# A minibinder on the loops of Cas4

A phenylalanine sits on a loop of the CRISPR-associated exonuclease Cas4, between a lysine-bearing stretch and an arginine. An 82-residue minibinder was modelled against this ring and its surroundings. All structures and outcomes here were predicted by computer, and none was measured.

Target: MEKKYITATDLMNYSYCPRIIYYTEVLRDPQFTTKKEFKGREKEYDYQTKAKRTKVVKQYPKLPKLFKAHLVSERLGIKTIVDSIMIDKEKNEAYPIQAKYSYRPPKLFRGQINQLLMEALLIKECLGYNVPFGFIKFLKSGDLVKVNLSNKKDVLELLNEVRDVIEGERFPKATVYKKRCIDCCYKSKCWG

Starting binder: NKDKELLKKLIQVVDSLKDEYGEFNPNFDKMLEAIKRMYEKGEKPTEEEKKLFEELAEELEEMEDEYYKKLAQKLKEFLEKQ

This is the structural model for those sequences.
Amino acid sequence: MEKKYITATDLMNYSYCPRIIYYTEVLRDPQFTTKKEFKGREKEYDYQTKAKRTKVVKQYPKLPKLFKAHLVSERLGIKTIVDSIMIDKEKNEAYPIQAKYSYRPPKLFRGQINQLLMEALLIKECLGYNVPFGFIKFLKSGDLVKVNLSNKKDVLELLNEVRDVIEGERFPKATVYKKRCIDCCYKSKCWG
Amino acid sequence: NKDKELLKKLIQVVDSLKDEYGEFNPNFDKMLEAIKRMYEKGEKPTEEEKKLFEELAEELEEMEDEYYKKLAQKLKEFLEKQ
């Protein structure tokens, strides 16, 4: 099958509900044509978000930066586009910077941390830099949050779970947060 | 006051949830609009909005971080007063 790489979007979707990955990547059912129409709106939202993230990168001029880095690891079976990466060649380190078009939440969500951890894996694999931390810039509040990325064990376990669903074609348990299901676009498949 | 502080924190939380997961749950938009209205104008939630906030409280209750579990309890207490 053509799905060879797990993306940051896949990881976010899985974190919301594991069954989303099953419906989109295993079944690929034509009845999900409505999702293609929602993806049209998603593409417009994503474009606006990326443009705003580009503006944020200009705020950190002291280290060399890569922008919109397309990183792929065949060994790990993952890929993503990293908004920006600050590089410190003298320390052999690099620090991903992710912009969010929102206020800073009082505590970071696990999914926000996991996205940076996946980016750290790809930076190490593709560019060879150690990634001890990264940053999230919350554009509505102006906050810049430093995130410790030293421990990658949990995100590697999560990636194995996602891979098991896709490659094993295993129907996973749904999210424990059942209220997410009421307005989920896959409700009829799950509850029907 | 305690209610204003709660509403301010909820704006921050729901705005971030919308940015992360809004494509899967359109209620985050409605929640955010309601919380902002209540914060800025002091208006009470409608019955439909109360149900949305009950959903939010359950979402927060199930989060791993104890901060969000405590925030869920504060939200439940706020709703009982409405």

That phenylalanine is the target's F109. Each step mutated the template, meaning the best design so far, and was compared with it.

## Helix 1 and the start of helix 2

The first step changed L to F at position 17 and F to L at position 24, and the model suggested that affinity stayed about where it was. Position 17 still leaned on the target's F109. L24 kept the target's Y16 and I20, trading contact with N13 for a backbone hydrogen bond to C185. The template stayed.

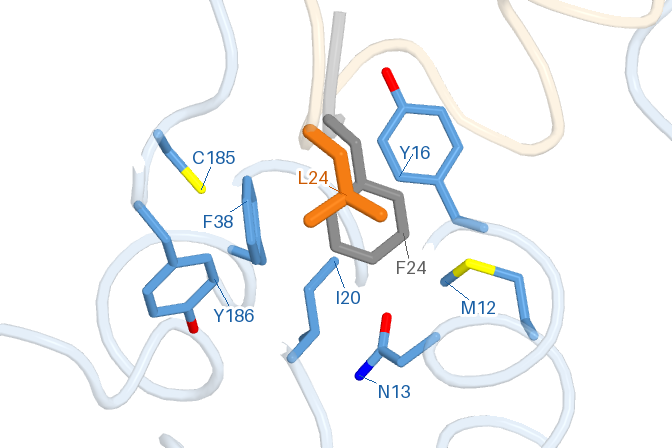
F to L at position 24 near the target's N13, Y16, I20 and C185, with the old side chain gray, the new one orange and target residues blue. Throughout, dashed lines are the polar contacts of just the one model drawn; some don't hold up in repeat predictions, and the text doesn't count them.

With L to I at position 17, predicted binding fell. Both side chains touched the target's F109, so the contacts offer no explanation. Isoleucine branches close to the backbone and may have suited this helix less well.

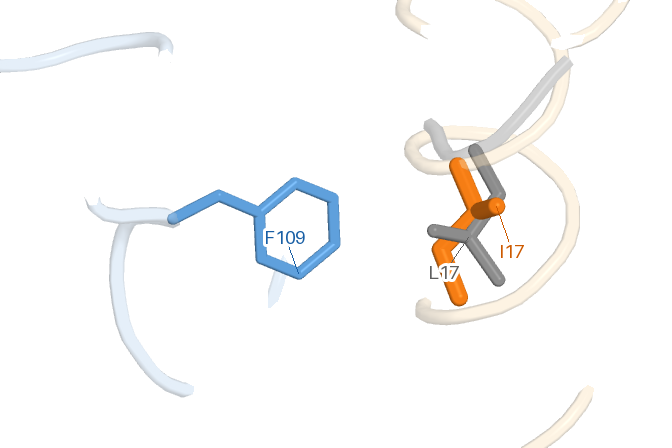
L to I at position 17, beside the target's F109.

Once D became T at position 15 and M became A at position 63, the binder was predicted to hold far more loosely, and no reliable pose emerged. D15 had formed a salt bridge with the target's K140 and a hydrogen bond to the Y103 backbone, while M63 only grazed F109 and Y177. Losing the charge is a plausible cause, but the mutations were not separated.

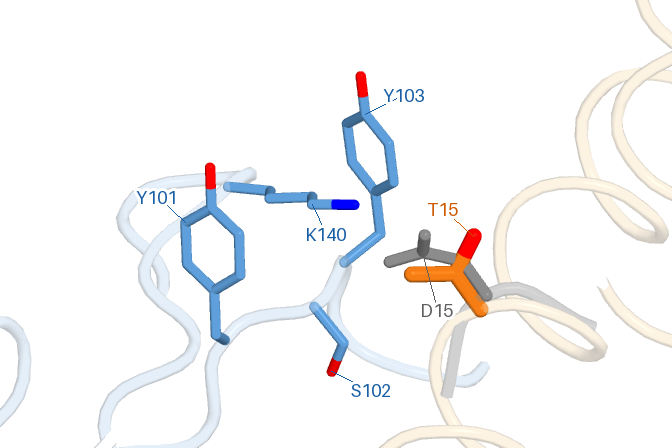
D to T at position 15, overlaid on the earlier pose, with the target's S102, Y103 and K140.

Changing P to R at position 26, in helix 2, seemed to do little for computed binding. The proline had brushed the target's D183, and the arginine formed a salt bridge with E37 instead. That extra charge pair did not earn it a place.

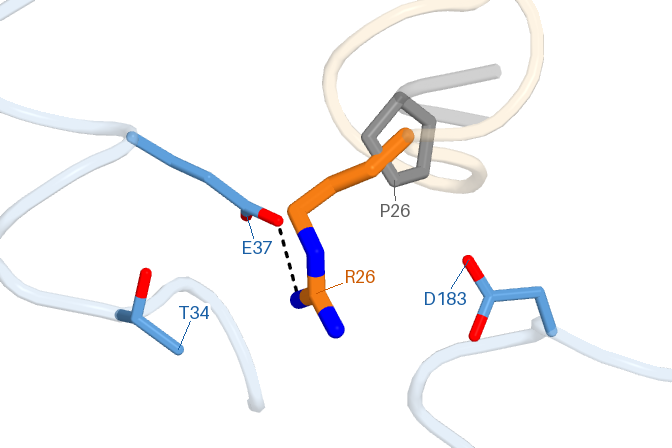
P to R at position 26, with the target's T34, E37 and D183.

## Around the K107 loop

For Y to F at position 68, in helix 4, predicted binding improved, and this became the template. The ring still rested on the target's K107 and F109, though without the hydroxyl's hydrogen bond to the K107 backbone. Elsewhere, the binder's D65 gained a salt bridge with K107 and its K9 reached P106, while Q12 and D15 lost some packing. The hydroxyl looked dispensable, but the source of the gain was unclear.

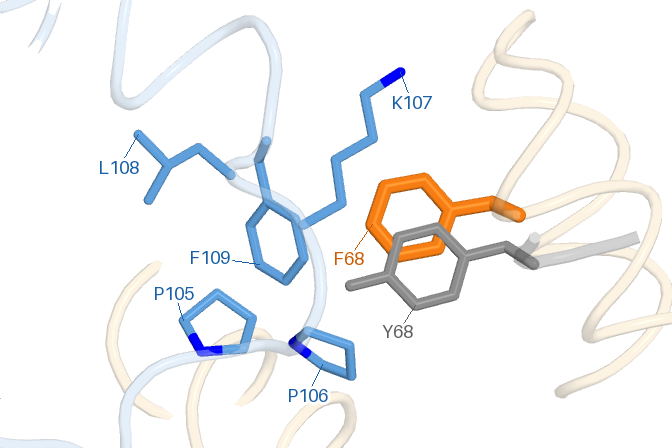
Y to F at position 68, against the target's loop from P105 to F109.

The model suggested that M to E at position 63, together with F to Y at position 68, left affinity far lower. Y68 recovered its hydrogen bond. However, the template's M63 had rested on the target's F109, and E63 found no lasting partner. A carboxylate is a poor replacement for a greasy side chain beside an aromatic ring, although this step alone could not assign blame.

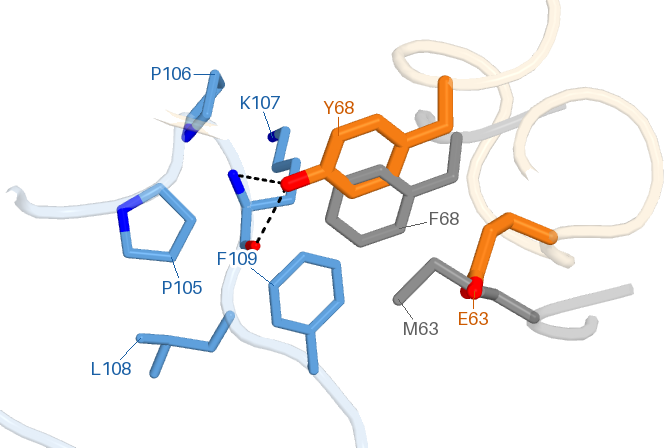
M to E at position 63 and F to Y at position 68, near the target's P106, K107 and F109.

## The end of helix 1 and the Y177 side

Changing E to G at position 23 reduced predicted binding. Neither residue touched the target consistently, so the contacts do not account for the drop.

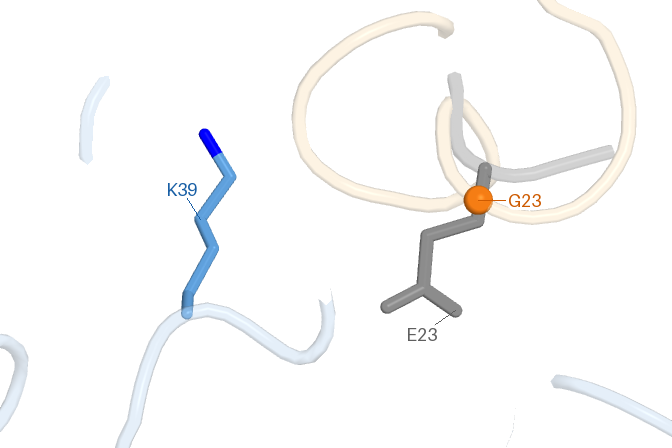
E to G at position 23, near the target's K39.

With E to G at position 23 and E to A at position 62 together, the binder was predicted to hold more tightly, and both were carried forward. G23 skimmed the target's F38, and A62, in helix 3, lay against Y177 as the glutamate had. Since the glycine alone had hurt, the alanine made the difference in this background. Perhaps a small nonpolar group sat more comfortably against the ring.

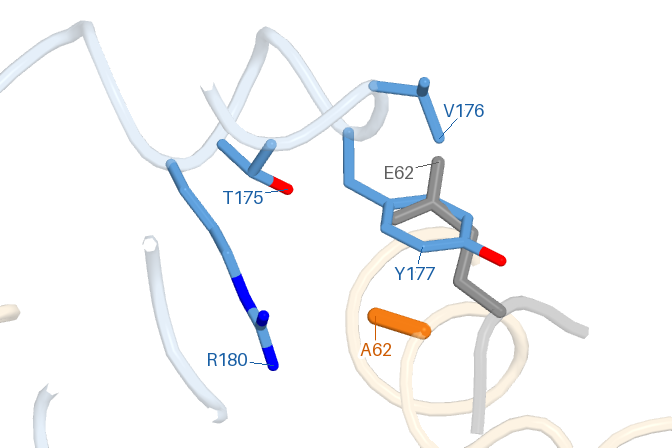
E to A at position 62, beside the target's V176, Y177 and R180.

The pairing of F to I at position 24 with F to Y at position 68 seemed to leave computed binding unchanged, so the template stayed. I24 kept the target's N13, Y16 and I20 and added a backbone hydrogen bond with C185. Y68 again bonded to the K107 backbone. As with leucine earlier, the patch appeared to accept a nonaromatic hydrophobic residue at 24.

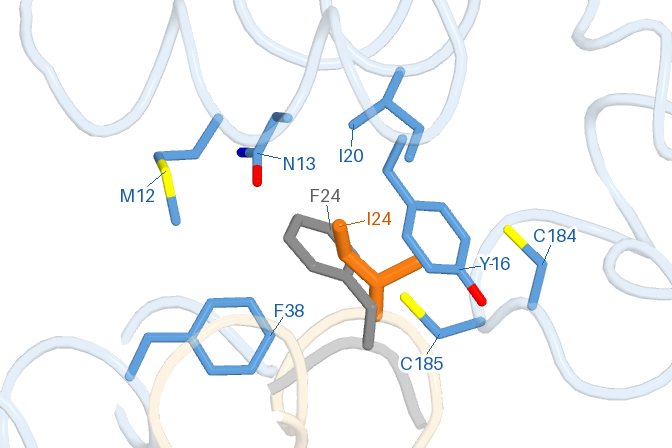
F to I at position 24, among the target's N13, Y16, I20 and C185.

For E to Y at position 64, in the loop after helix 3, predicted binding deteriorated. Tyrosine kept the backbone hydrogen bond to the target's R110 and still touched Y177, but lost the glutamate's hydrogen bond to Y177. An acid probably suited this spot beside an arginine better than another ring did.

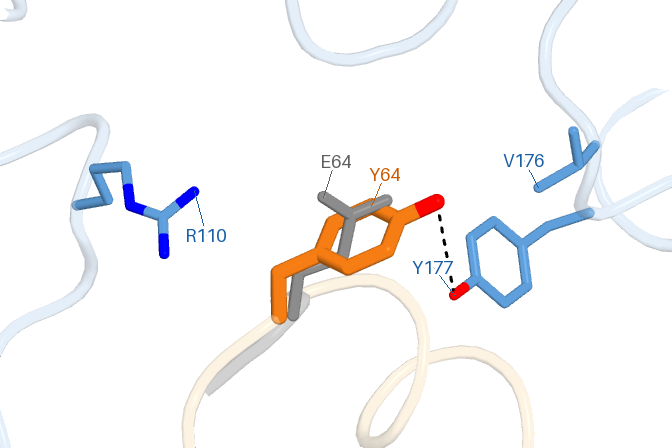
E to Y at position 64, with the target's R110, V176 and Y177.

## Along the loop from Y101 to F109

The model suggested that D to E at position 15 lowered affinity. The salt bridge with the target's K140 survived, but the Y103 backbone hydrogen bond and the packing on S102 disappeared. The binder's D19 also let go of Y101. Charge alone was apparently insufficient, and aspartate's shorter reach seemed to fit the loop.

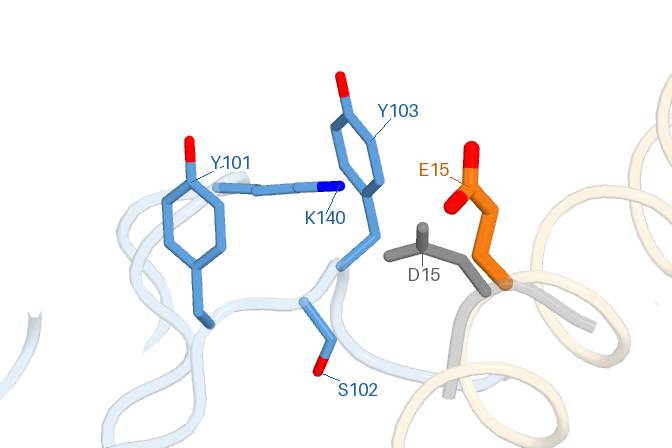
D to E at position 15, with the target's Y101, S102, Y103 and K140.

On its own, F to Y at position 68 gave predicted binding comparable to the template's and was not kept. The hydrogen bond to the target's K107 backbone returned, while the binder's V13 lost F109 and its E64 lost the bond to Y177. Phenylalanine's earlier advantage thus seemed to depend on context. The result also pointed to E63 as the likely cause of the large drop when those two mutations were combined.

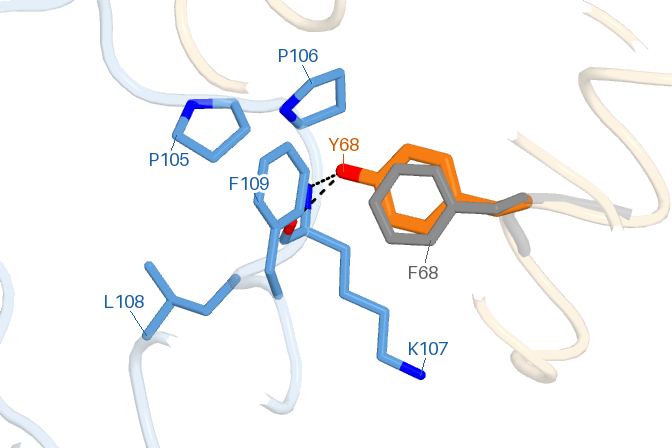
F to Y at position 68, beside the target's P106, K107 and F109.

## The basic residues around the site

Once E became K at position 59 and D became N at position 65, the binder was expected to hold far more loosely. E59 had paired with the target's R180 and hydrogen-bonded to Y16, whereas K59 managed only a bond to the K179 backbone. N65 lost the salt bridge to K107. Either loss could have mattered, and a lysine was probably unwelcome among so many positive charges.

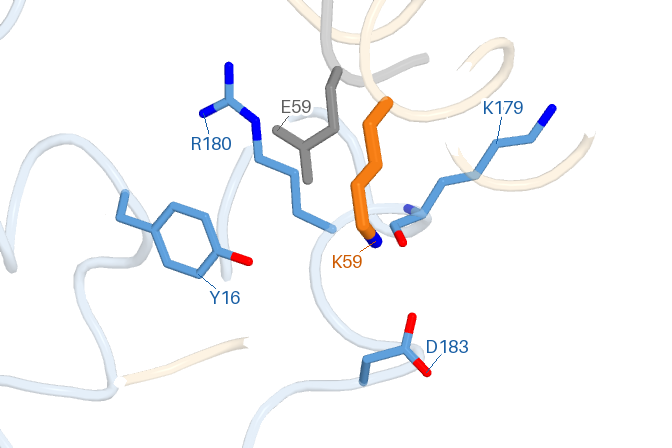
E to K at position 59, near the target's Y16, K179, R180 and D183.

Changing E to R at position 20 and E to L at position 59 seemed to hurt computed binding badly. E20 had bridged to the target's K100 and hydrogen-bonded to Q112. R20 bonded to the G111 backbone instead and put a positive charge near K100, while L59 only grazed Y16 and R180. Both mutations removed an acid from a basic partner, so their shares are unknown.

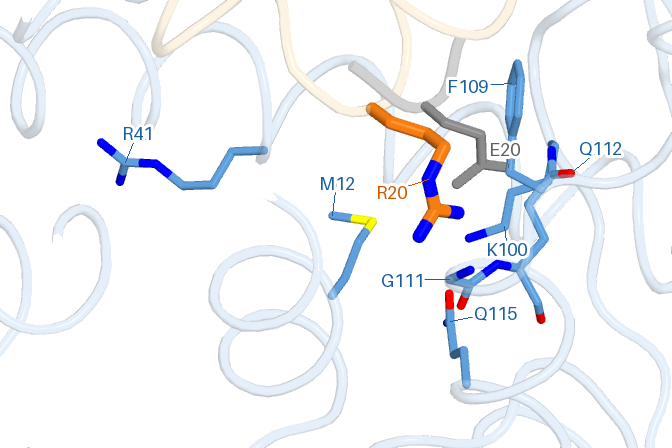
E to R at position 20, with the target's M12, K100, G111 and Q112.

For E to Q at both positions 20 and 58, predicted binding declined. Q20 hydrogen-bonded to the target's K100 but lost the salt bridge and the contacts with F109 and Q112. Q58 still touched K179 but gave up Y177 and the bonds to the K178 and K179 backbone. The neutral amides apparently could not replace the acids, at least together.

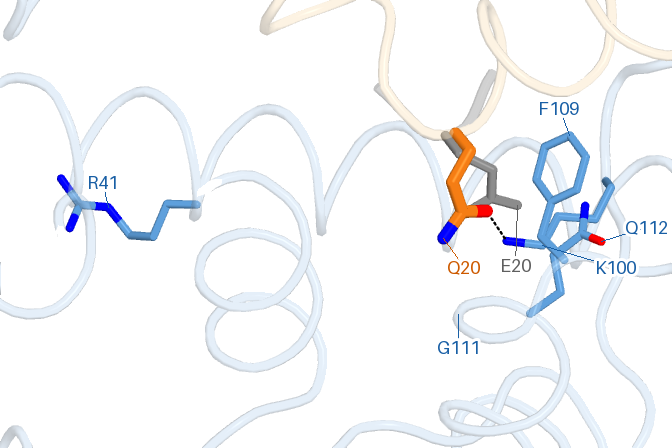
E to Q at position 20, with the target's K100, F109 and Q112.

## What this surface asks of a binder

The best design carried E to G at position 23, E to A at position 62 and Y to F at position 68. It was predicted to bind far better than the start, with a confidently modelled interface.

Final binder: NKDKELLKKLIQVVDSLKDEYGGFNPNFDKMLEAIKRMYEKGEKPTEEEKKLFEELAEELEAMEDEYFKKLAQKLKEFLEKQ

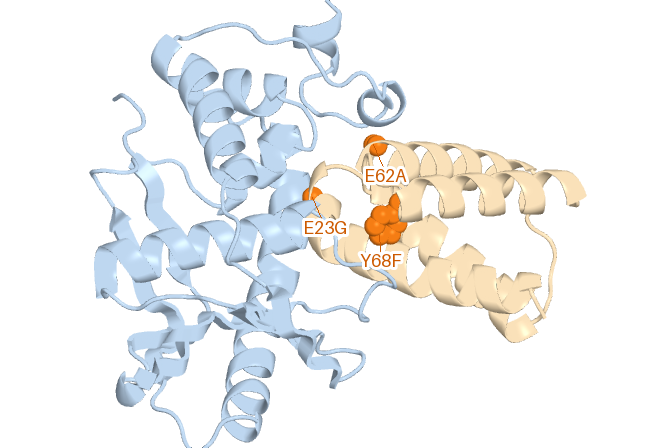
The final complex, with Cas4 pale blue, the binder pale orange and the mutated side chains as orange spheres.

The predictions favor nonpolar side chains around the target's F109, supplied by the binder's V13, L17, M63 and either F or Y at 68. Position 24 took F, L or I against the target's Y16 and I20. Alanine suited position 62 beside Y177, and G23 was favored only in its company.

Around that core, the predictions favor acids. The clearest cases are a short aspartate at 15 for the target's K140 and Y103, and a glutamate at 64 for Y177. Paired mutations also support keeping E20 for K100, E58 for the K178 and K179 backbone, E59 for R180 and D65 for K107. The changes to avoid are neutralizing or reversing those charges, lengthening D15, and placing isoleucine at 17 or an acid at 63.